Q: The target is a fatty-acyl-CoA synthase from the Terrabacteria group, possibly a single domain, and the binder is an antibody Fv.

Target: MIITGGENVYSPEVERVLAEHPDVADVAVIGVPDDRWGESVKAVVQPVDGHSLDPDDLVAYARRRLAGYKVPRSIDVVAEMPRNATGKILKKVLRHPYWPDRAI

Starting binder: VH: QVQLVQSGAEVKKPGASVKVSCKASGYTFLNHSIHWVRQAPGQGLEWMGRIKPNRGDTKYAPRLQDRVTMTRDTSTSTVYMELSSLRSEDTAVYYCARLSKIPYLEHYWGQGTTVTVSS VL: DVVMTQSPLSLPVTLGQPASISCKSSQSLVDDKYWTGLNWFQQRPGQSPRRLIYEASNRDSGVPDRFSGSGSGTDFTLKISRVEAEDVGVYYCMQNLDPPFTFGQGTRLEIK

In silico complex, binder last:
Amino acid sequence: MIITGGENVYSPEVERVLAEHPDVADVAVIGVPDDRWGESVKAVVQPVDGHSLDPDDLVAYARRRLAGYKVPRSIDVVAEMPRNATGKILKKVLRHPYWPDRAI
Amino acid sequence: QVQLVQSGAEVKKPGASVKVSCKASGYTFLNHSIHWVRQAPGQGLEWMGRIKPNRGDTKYAPRLQDRVTMTRDTSTSTVYMELSSLRSEDTAVYYCARLSKIPYLEHYWGQGTTVTVSS
Amino acid sequence: DVVMTQSPLSLPVTLGQPASISCKSSQSLVDDKYWTGLNWFQQRPGQSPRRLIYEASNRDSGVPDRFSGSGSGTDFTLKISRVEAEDVGVYYCMQNLDPPFTFGQGTRLEIK
């Protein structure tokens, strides 16, 4: 669960909406640190092979289908999603650059 | 590093056309719109339009739409802006820019191309 | 088209003093309270424009903290807490909510 501006965002809900976009092959939605919102919604998106994907178009697509706080504030377009041996997306790998490696 | 490098200065007569190029590097060209903005001497910035390089879709400012054409060459990662039926009022610095509606995407501007329209 | 109106158009400021620039839009730039399509740009003499502020109040990467933005709806403000010599230039507000994107007329900041 992502908490942005005090609102709860279920990443699977956002992922389902974005996955319906015709140029999206796969998507993972994560929270990243944000000075204003605490966390912000980020989508990591793999385009359909041979397609391109403009992040502005994907945001516009999401804004027509989701409440504003659920819409990704950032999008990374990647050639390949990180996966384990069974094909599951490794969200921990996607999150790692944004969350400092600090001991708790 | 993202760079937008524009073609050199042009001097044109009224009634002619000009075609300014903008070569993009340092990012995936097909994934981002390129916008054109001009600035007449001593004046503010005027948005001219934008092109989406993936399919070539364009949107133009209404007051220029009958004279401006934007195209791209995906093999060279280059966008072109052509302005026809030039007038002295079209004398300006023309910028290409990678602008975005997404808050956290950085904006990048070309160095500008001076177009002078004189008889 | 969304009309963006800046004031003042000319702003002479003494070094080290604050500066404040107003921008008013003909339509609300807030979309469902979480999205604000208002940006501030700086253009130093002889240079291309540079974004300073996005979403009305967020500094872009590498922008000094003496720059701050505020406002909502149709009324927005850019503030410079202590003007430095390198701040000379023209400042533009810009809306990017819907095309055509539109700019304010610009505010020329000069050191007096």

What is the site like?

A: It spans a helix carrying Pro55, Asp56, Val59 and Arg63, the stretch from Gly68 to Ile75, and nearby Glu7 and Trp37. All structures and binding outcomes here are computed and would need experiments to confirm them. Binder residues carry H: or L: for the heavy or light chain, target residues have no prefix, and numbering is sequential along each chain.

Q: How does the L:Glu55Gln variant bind compared with the parent sequence, meaning the best design so far?

A: It is predicted to bind more weakly. L:Glu55 forms a salt bridge with Arg73. The variant has no reliable pose, but glutamine is similar in size and neutral, so the missing charge is a plausible cause. Glutamate stays.

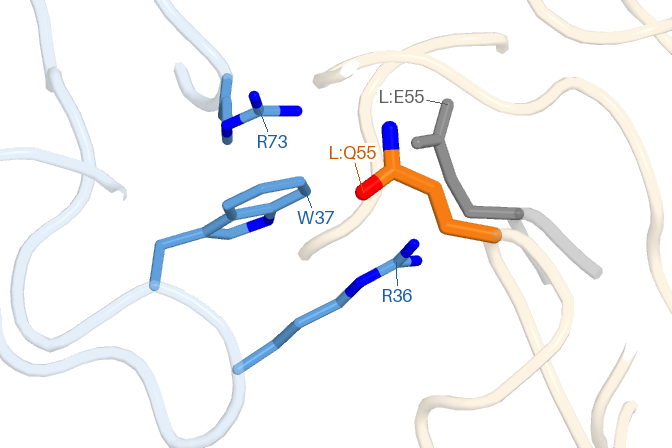
L:Glu55Gln with the old side chain in gray, the new in orange, and target Arg36, Trp37 and Arg73 in blue. Throughout, dashed lines are the polar contacts of just the one model drawn; the discussion ignores those that don't recur across predictions.

Q: What's the likely effect of H:Ser33Gly?

A: Likely no real change in predicted binding. Serine only grazes Asp54, as does glycine, so the side chain seems to contribute little. The swap is not kept.

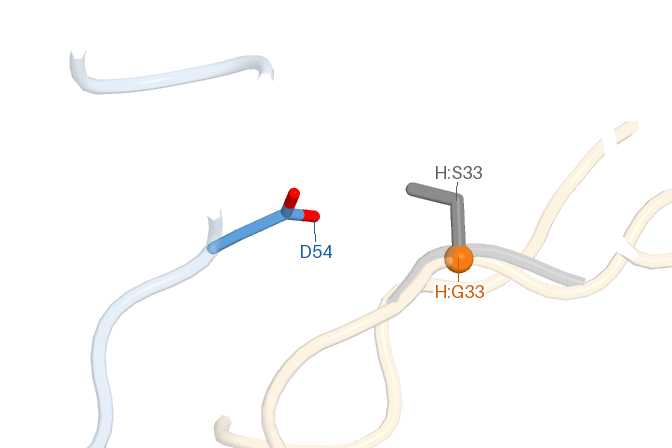
H:Ser33Gly beside target Asp54.

Q: Tell me plainly whether H:His32Ile, H:Pro103Trp and H:Tyr104Asn together help or harm.

A: Neither, really, in the prediction. H:Trp103 packs against Trp37 and Arg73 and pairs backbones with Arg73, which proline hardly reaches. H:Asn104 keeps Ser74 but trades tyrosine's Asp34 hydrogen bond and Arg73 packing for bonds to Asp76 and the Ile75 backbone. H:Ile32 loses histidine's contact with Pro55. Gains and losses may cancel, and the parent sequence stands.

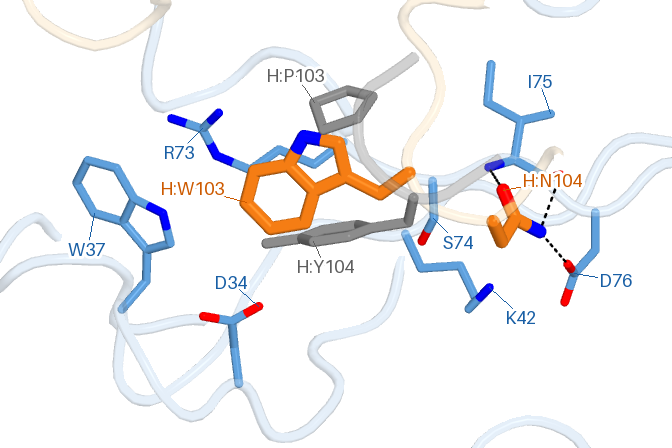
H:Tyr104Asn and H:Pro103Trp among target Asp34, Trp37, Arg73, Ser74, Ile75 and Asp76.

Q: Can you tell me whether L:Gly37Phe damages the interface?

A: No, it is predicted to benefit binding. Glycine makes no lasting contact, whereas phenylalanine lies against Arg63, taking over that packing from L:Asp31 and L:Trp35. An aromatic face suits arginine's flat, charged tip, which may explain the gain even though the positive H:Lys101 now sits near Arg63. The swap joins the parent sequence.

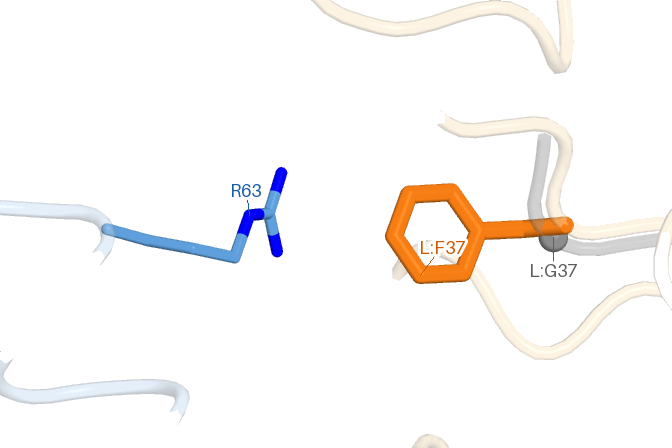
L:Gly37Phe beside target Arg63.

Q: Describe how a variant with H:Ser100Tyr, H:Ile102Leu and H:Tyr104Trp binds.

A: It is modelled to bind more weakly than the parent sequence. In the parent, H:Ser100 hydrogen-bonds to Asp56, H:Ile102 nestles among Pro55, Asp56, Val59 and Ile75, and H:Tyr104 rests on Ser74. Larger or reshaped side chains might crowd this part of CDR-H3, but the variant's pose is too uncertain to tell. None is kept.

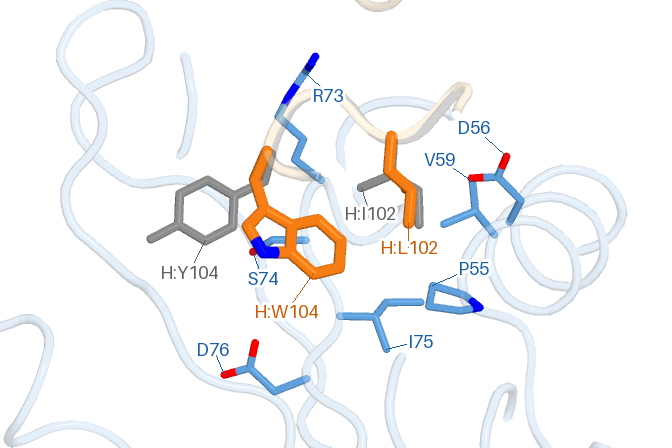
H:Ile102Leu and H:Tyr104Trp with target Pro55, Asp56, Val59, Ser74 and Ile75.

Q: What should I expect from H:Tyr104Ile with L:Asp31Gly?

A: A large loss in predicted binding. The swaps remove the ring that meets Ser74 and the carboxylate that pairs with Arg63, and glycine may also loosen CDR-L1. No dependable pose emerges, and neither swap can be blamed alone. Both are dropped.

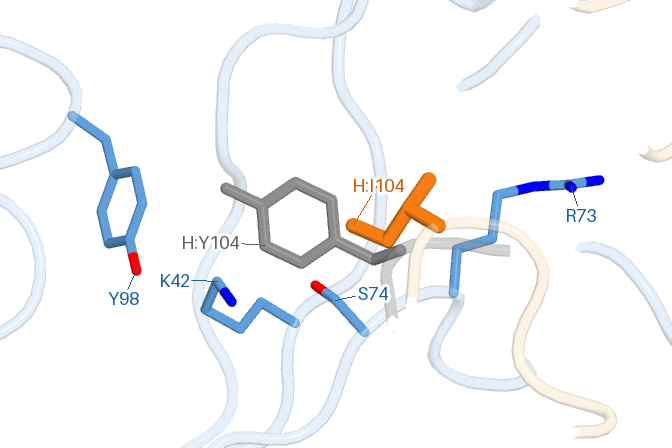
H:Tyr104Ile with target Lys42, Arg73, Ser74 and Tyr98.

Q: Do H:Ile102Val, L:Lys33Arg and L:Tyr34Phe help or harm?

A: Together they help, by the prediction. Where lysine only brushes Trp37, L:Arg33 forms a salt bridge with Glu7. L:Phe34 gives up tyrosine's Glu7 hydrogen bond and Gly68 contact but still lies against Glu7, Trp37 and Tyr69. The smaller H:Val102 loses Ile75 and adds a backbone hydrogen bond to Asp56. A charged partner may suit Glu7 better than a hydroxyl, though this variant cannot apportion credit. All three carry forward.

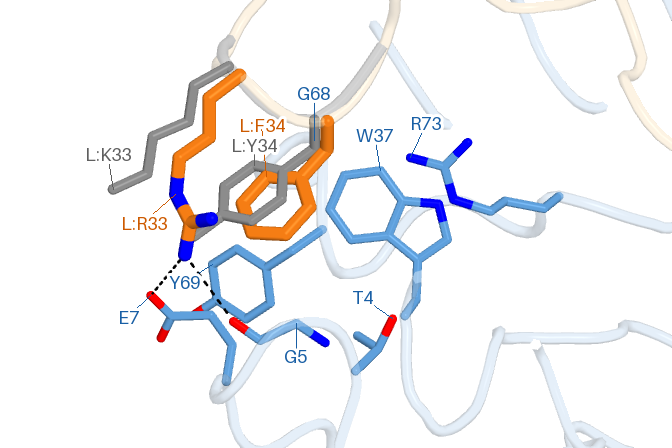
L:Tyr34Phe and L:Lys33Arg with target Gly5, Glu7, Trp37, Gly68 and Tyr69.

Q: Would L:Arg33Leu with L:Phe37Ala damage the interface?

A: Yes, predicted binding suffers badly. Leucine cannot form the Glu7 salt bridge and settles against Gly68, which L:Asp32 no longer holds. Alanine loses the ring's packing against Arg63. Both losses probably matter, and the parent sequence is retained.

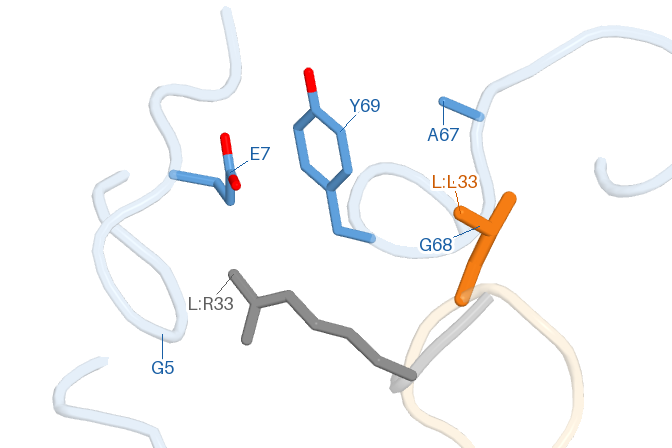
L:Arg33Leu with target Gly5, Glu7, Ala67, Gly68 and Tyr69.

Q: How does a variant with L:Asp31Gln and L:Trp35Leu compare with the parent sequence?

A: It is computed to bind more weakly. Tryptophan spreads across Val59, Gly68, Val71, Pro72 and Arg73 and hydrogen-bonds to the Gly68 backbone. Leucine reaches only Arg63, Gly68 and Val71, without that bond. Glutamine turns the Arg63 salt bridge into a hydrogen bond. This patch seems to prefer a broad ring, although the swaps are not separated. Neither is kept.

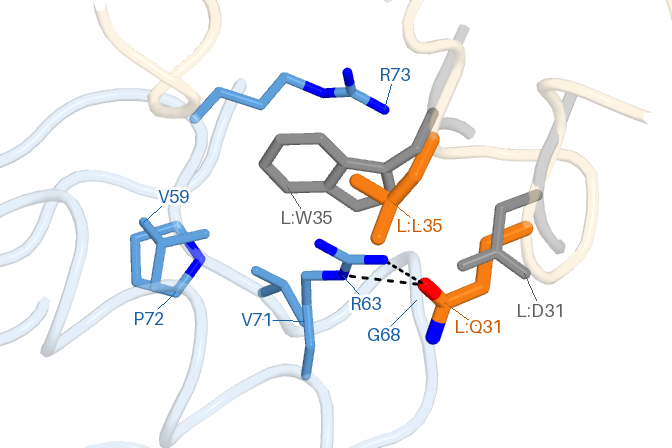
L:Trp35Leu and L:Asp31Gln with target Val59, Arg63, Gly68, Val71, Pro72 and Arg73.

Q: What's the likely effect of H:Leu99Tyr plus H:Ser100His?

A: A loss in binding is expected. H:Tyr99 stays at the fringe of Asp56, like leucine, while histidine keeps serine's hydrogen bond to Asp56 and adds packing. Elsewhere H:His32 leaves Pro55 and H:Tyr104 loses a backbone bond to Arg73, but new contacts appear, including a salt bridge from H:Arg55 to Asp23. These mixed changes don't clearly explain the loss. The pair is set aside.

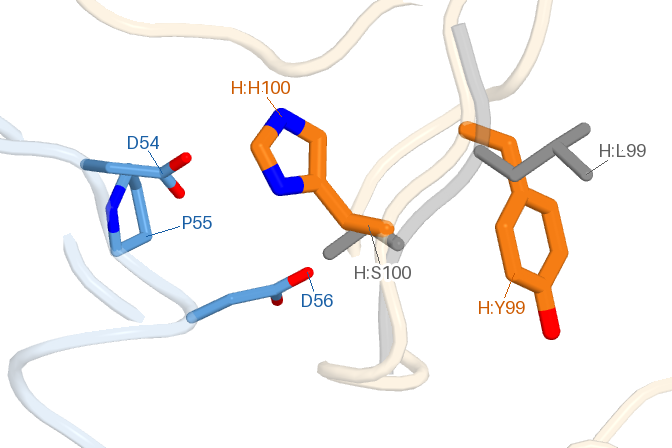
H:Ser100His and H:Leu99Tyr with target Asp54, Pro55 and Asp56.

Q: Plainly, does L:Asp31Gly with L:Asp32Gln help or harm?

A: It harms predicted binding severely. In the parent sequence, L:Asp31 pairs with Arg63 and L:Asp32 hydrogen-bonds to the Gly68 backbone. The variant cannot be placed with confidence. Glycine at L:31 again accompanies a large loss, which suggests excess loop flexibility, but each time another swap comes with it. Both aspartates stay.

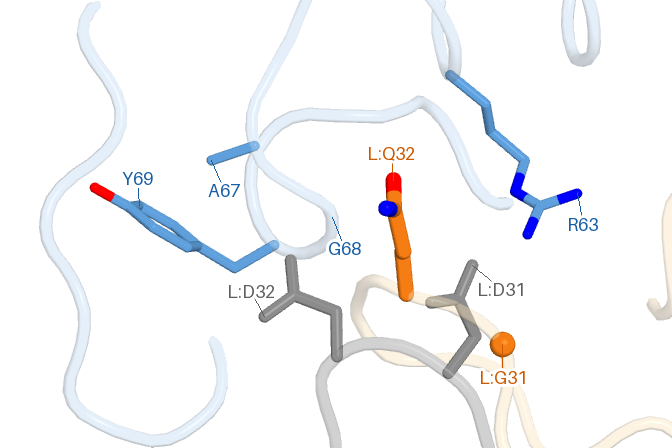
L:Asp32Gln and L:Asp31Gly, laid onto the earlier design's pose, with target Arg63, Ala67, Gly68 and Tyr69.

Q: Can you say whether L:Arg33Asn damages the interface?

A: Yes, binding is predicted to suffer greatly. Asparagine loses the Glu7 salt bridge and bonds to the Gly68 backbone, while L:Asp32 loses its hold there. This echoes the leucine variant, now with a single swap, and suggests that the position needs arginine's reach and charge. Arginine stays.

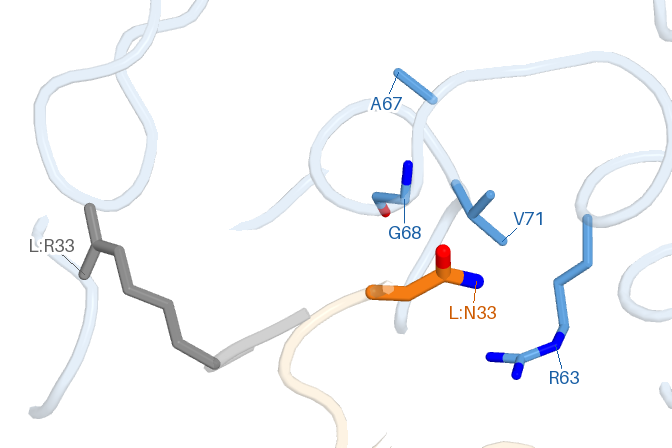
L:Arg33Asn, with the old binder laid onto the new pose, near target Arg63, Ala67, Gly68 and Val71.

Q: Describe how the variant with L:Ser57Phe and L:Asn58Asp binds.

A: It is predicted to bind more tightly than the parent sequence. Phenylalanine replaces serine's hydrogen bond to Arg36 with packing, and aspartate turns asparagine's glancing contact into a salt bridge with the same arginine. Ring and charge together plausibly outweigh the lost hydrogen bonds, including one from the L:Glu55 backbone to Arg36. Both swaps carry forward.

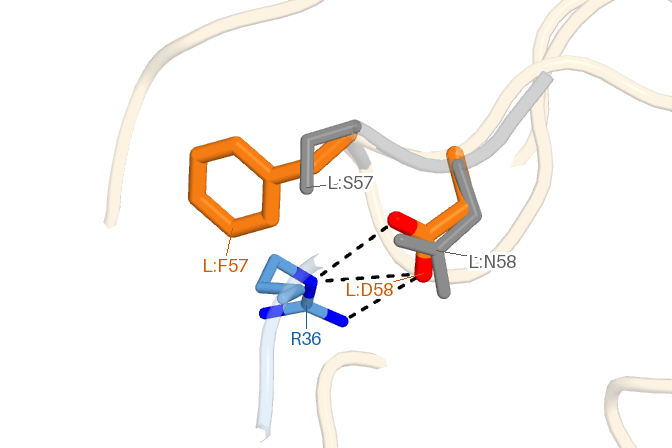
L:Ser57Phe and L:Asn58Asp beside target Arg36.

Q: What are H:His32Arg, H:Val102Trp and L:Asp31Trp likely to do?

A: They lower predicted binding. H:Arg32 largely loses histidine's packing against Pro55. H:Trp102 also leaves Pro55 and reaches Arg63, while L:Trp31 trades its salt bridge for packing against Arg63, Gly68 and Val71. L:Phe37 loses Arg63, and H:Lys101 loses its backbone bond to Asp56. The bulky rings may displace better contacts, and all three swaps are dropped.

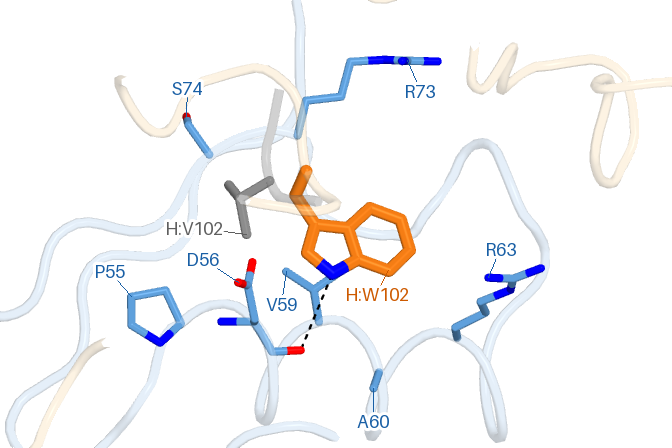
H:Val102Trp with target Pro55, Asp56, Val59, Ala60 and Arg63.

Q: Does combining H:Leu105Ile, L:Asp31Glu and L:Asp98Glu help or harm?

A: Neither, as modelled. Isoleucine rests on Pro55 as leucine does, L:Glu31 preserves the Arg63 salt bridge, and neither acid at L:98 steadily meets the target. Similar chemistry seems to do similar work, and the parent sequence is unchanged.

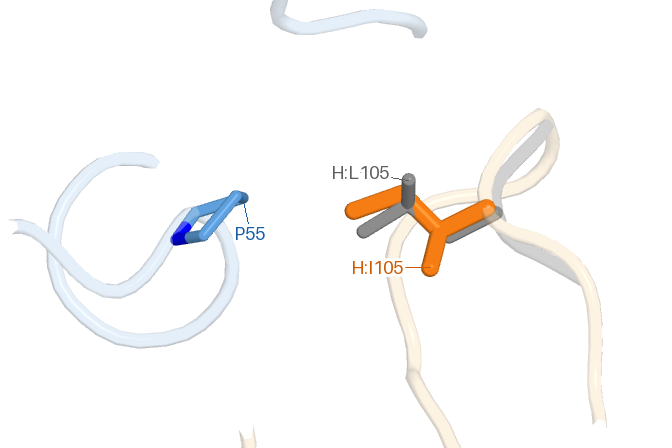
H:Leu105Ile beside target Pro55.

Q: Would L:Asp31Arg with L:Phe37Tyr damage the interface?

A: No, binding is expected to hold. The salt bridge and ring packing with Arg63 both fade to marginal contact, and L:Asp32 loses its Gly68 hydrogen bond. The contacts don't explain this tolerance, but it argues against blaming earlier losses simply on the L:Asp31 salt bridge. The swaps are not adopted.

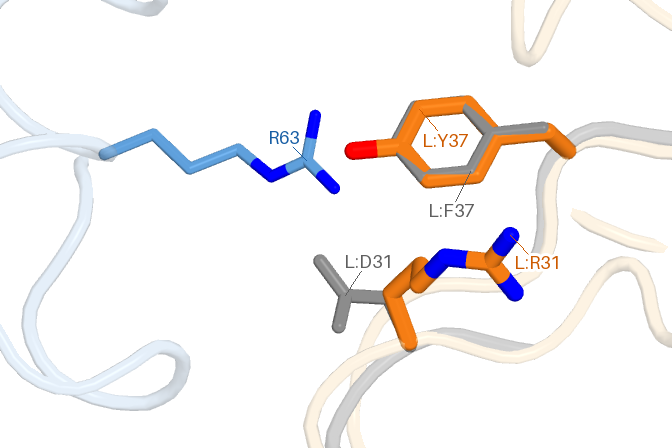
L:Asp31Arg and L:Phe37Tyr beside target Arg63.

Q: How does the H:Ser100Thr variant bind?

A: It is predicted to bind much as the parent sequence does. Threonine also carries a hydroxyl and keeps the Asp56 hydrogen bond. H:Val102 loses its backbone bond to Asp56 at no evident cost. Serine stays.

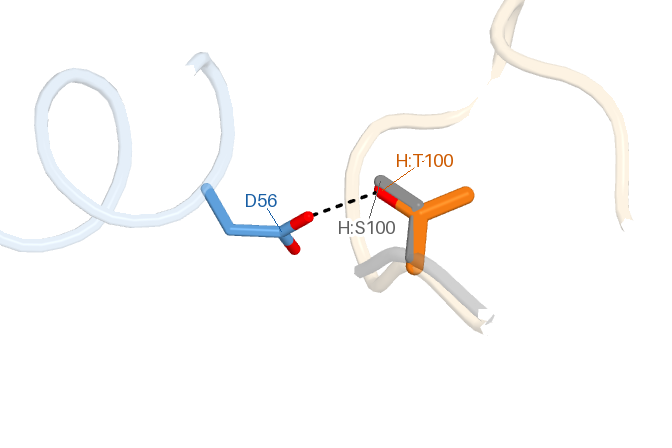
H:Ser100Thr beside target Asp56.

Q: Which design comes out best overall?

A: The one carrying H:Ile102Val, L:Lys33Arg, L:Tyr34Phe, L:Gly37Phe, L:Ser57Phe and L:Asn58Asp. It is predicted to bind far better than the start, with a confidently modelled interface.

Its sequence: VH: QVQLVQSGAEVKKPGASVKVSCKASGYTFLNHSIHWVRQAPGQGLEWMGRIKPNRGDTKYAPRLQDRVTMTRDTSTSTVYMELSSLRSEDTAVYYCARLSKVPYLEHYWGQGTTVTVSS VL: DVVMTQSPLSLPVTLGQPASISCKSSQSLVDDRFWTFLNWFQQRPGQSPRRLIYEAFDRDSGVPDRFSGSGSGTDFTLKISRVEAEDVGVYYCMQNLDPPFTFGQGTRLEIK

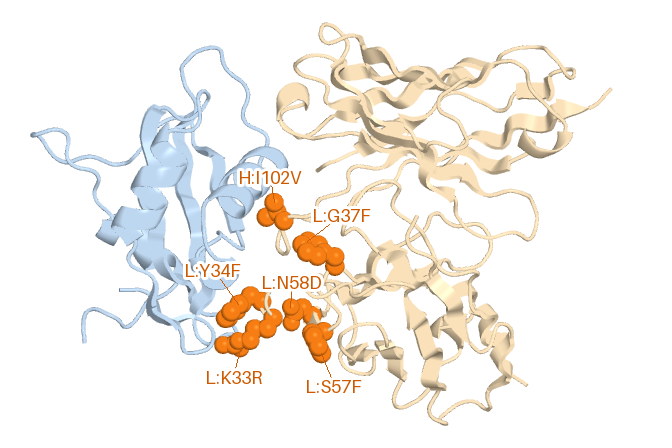
The whole final complex, with the target pale blue, the binder pale orange, and side chains that differ from the start as orange spheres.

Q: What does this target want from a binder?

A: The predictions favor opposite charges and aromatic rings around its charged residues. Single swaps support arginine at L:33 for Glu7, glutamate at L:55 for Arg73, and phenylalanine at L:37 for Arg63. Combined swaps support a ring at L:57 beside an acid at L:58 for Arg36, and tryptophan at L:35 across the Gly68 to Arg73 stretch. In the modelled interface, L:Phe34 also covers Trp37 and Tyr69, and L:Asp32 holds the Gly68 backbone.

On the heavy chain, they favor modest side chains against the Pro55 to Val59 helix: serine or threonine at H:100 for Asp56, a compact branched residue such as valine at H:102, and leucine or isoleucine at H:105.

They disfavor shorter, neutral residues at L:33 and removing the charge at L:55. With less certainty, because those swaps come in groups, they also disfavor glycine at L:31, a smaller side chain at L:35, and bulky rings at H:100 or H:102.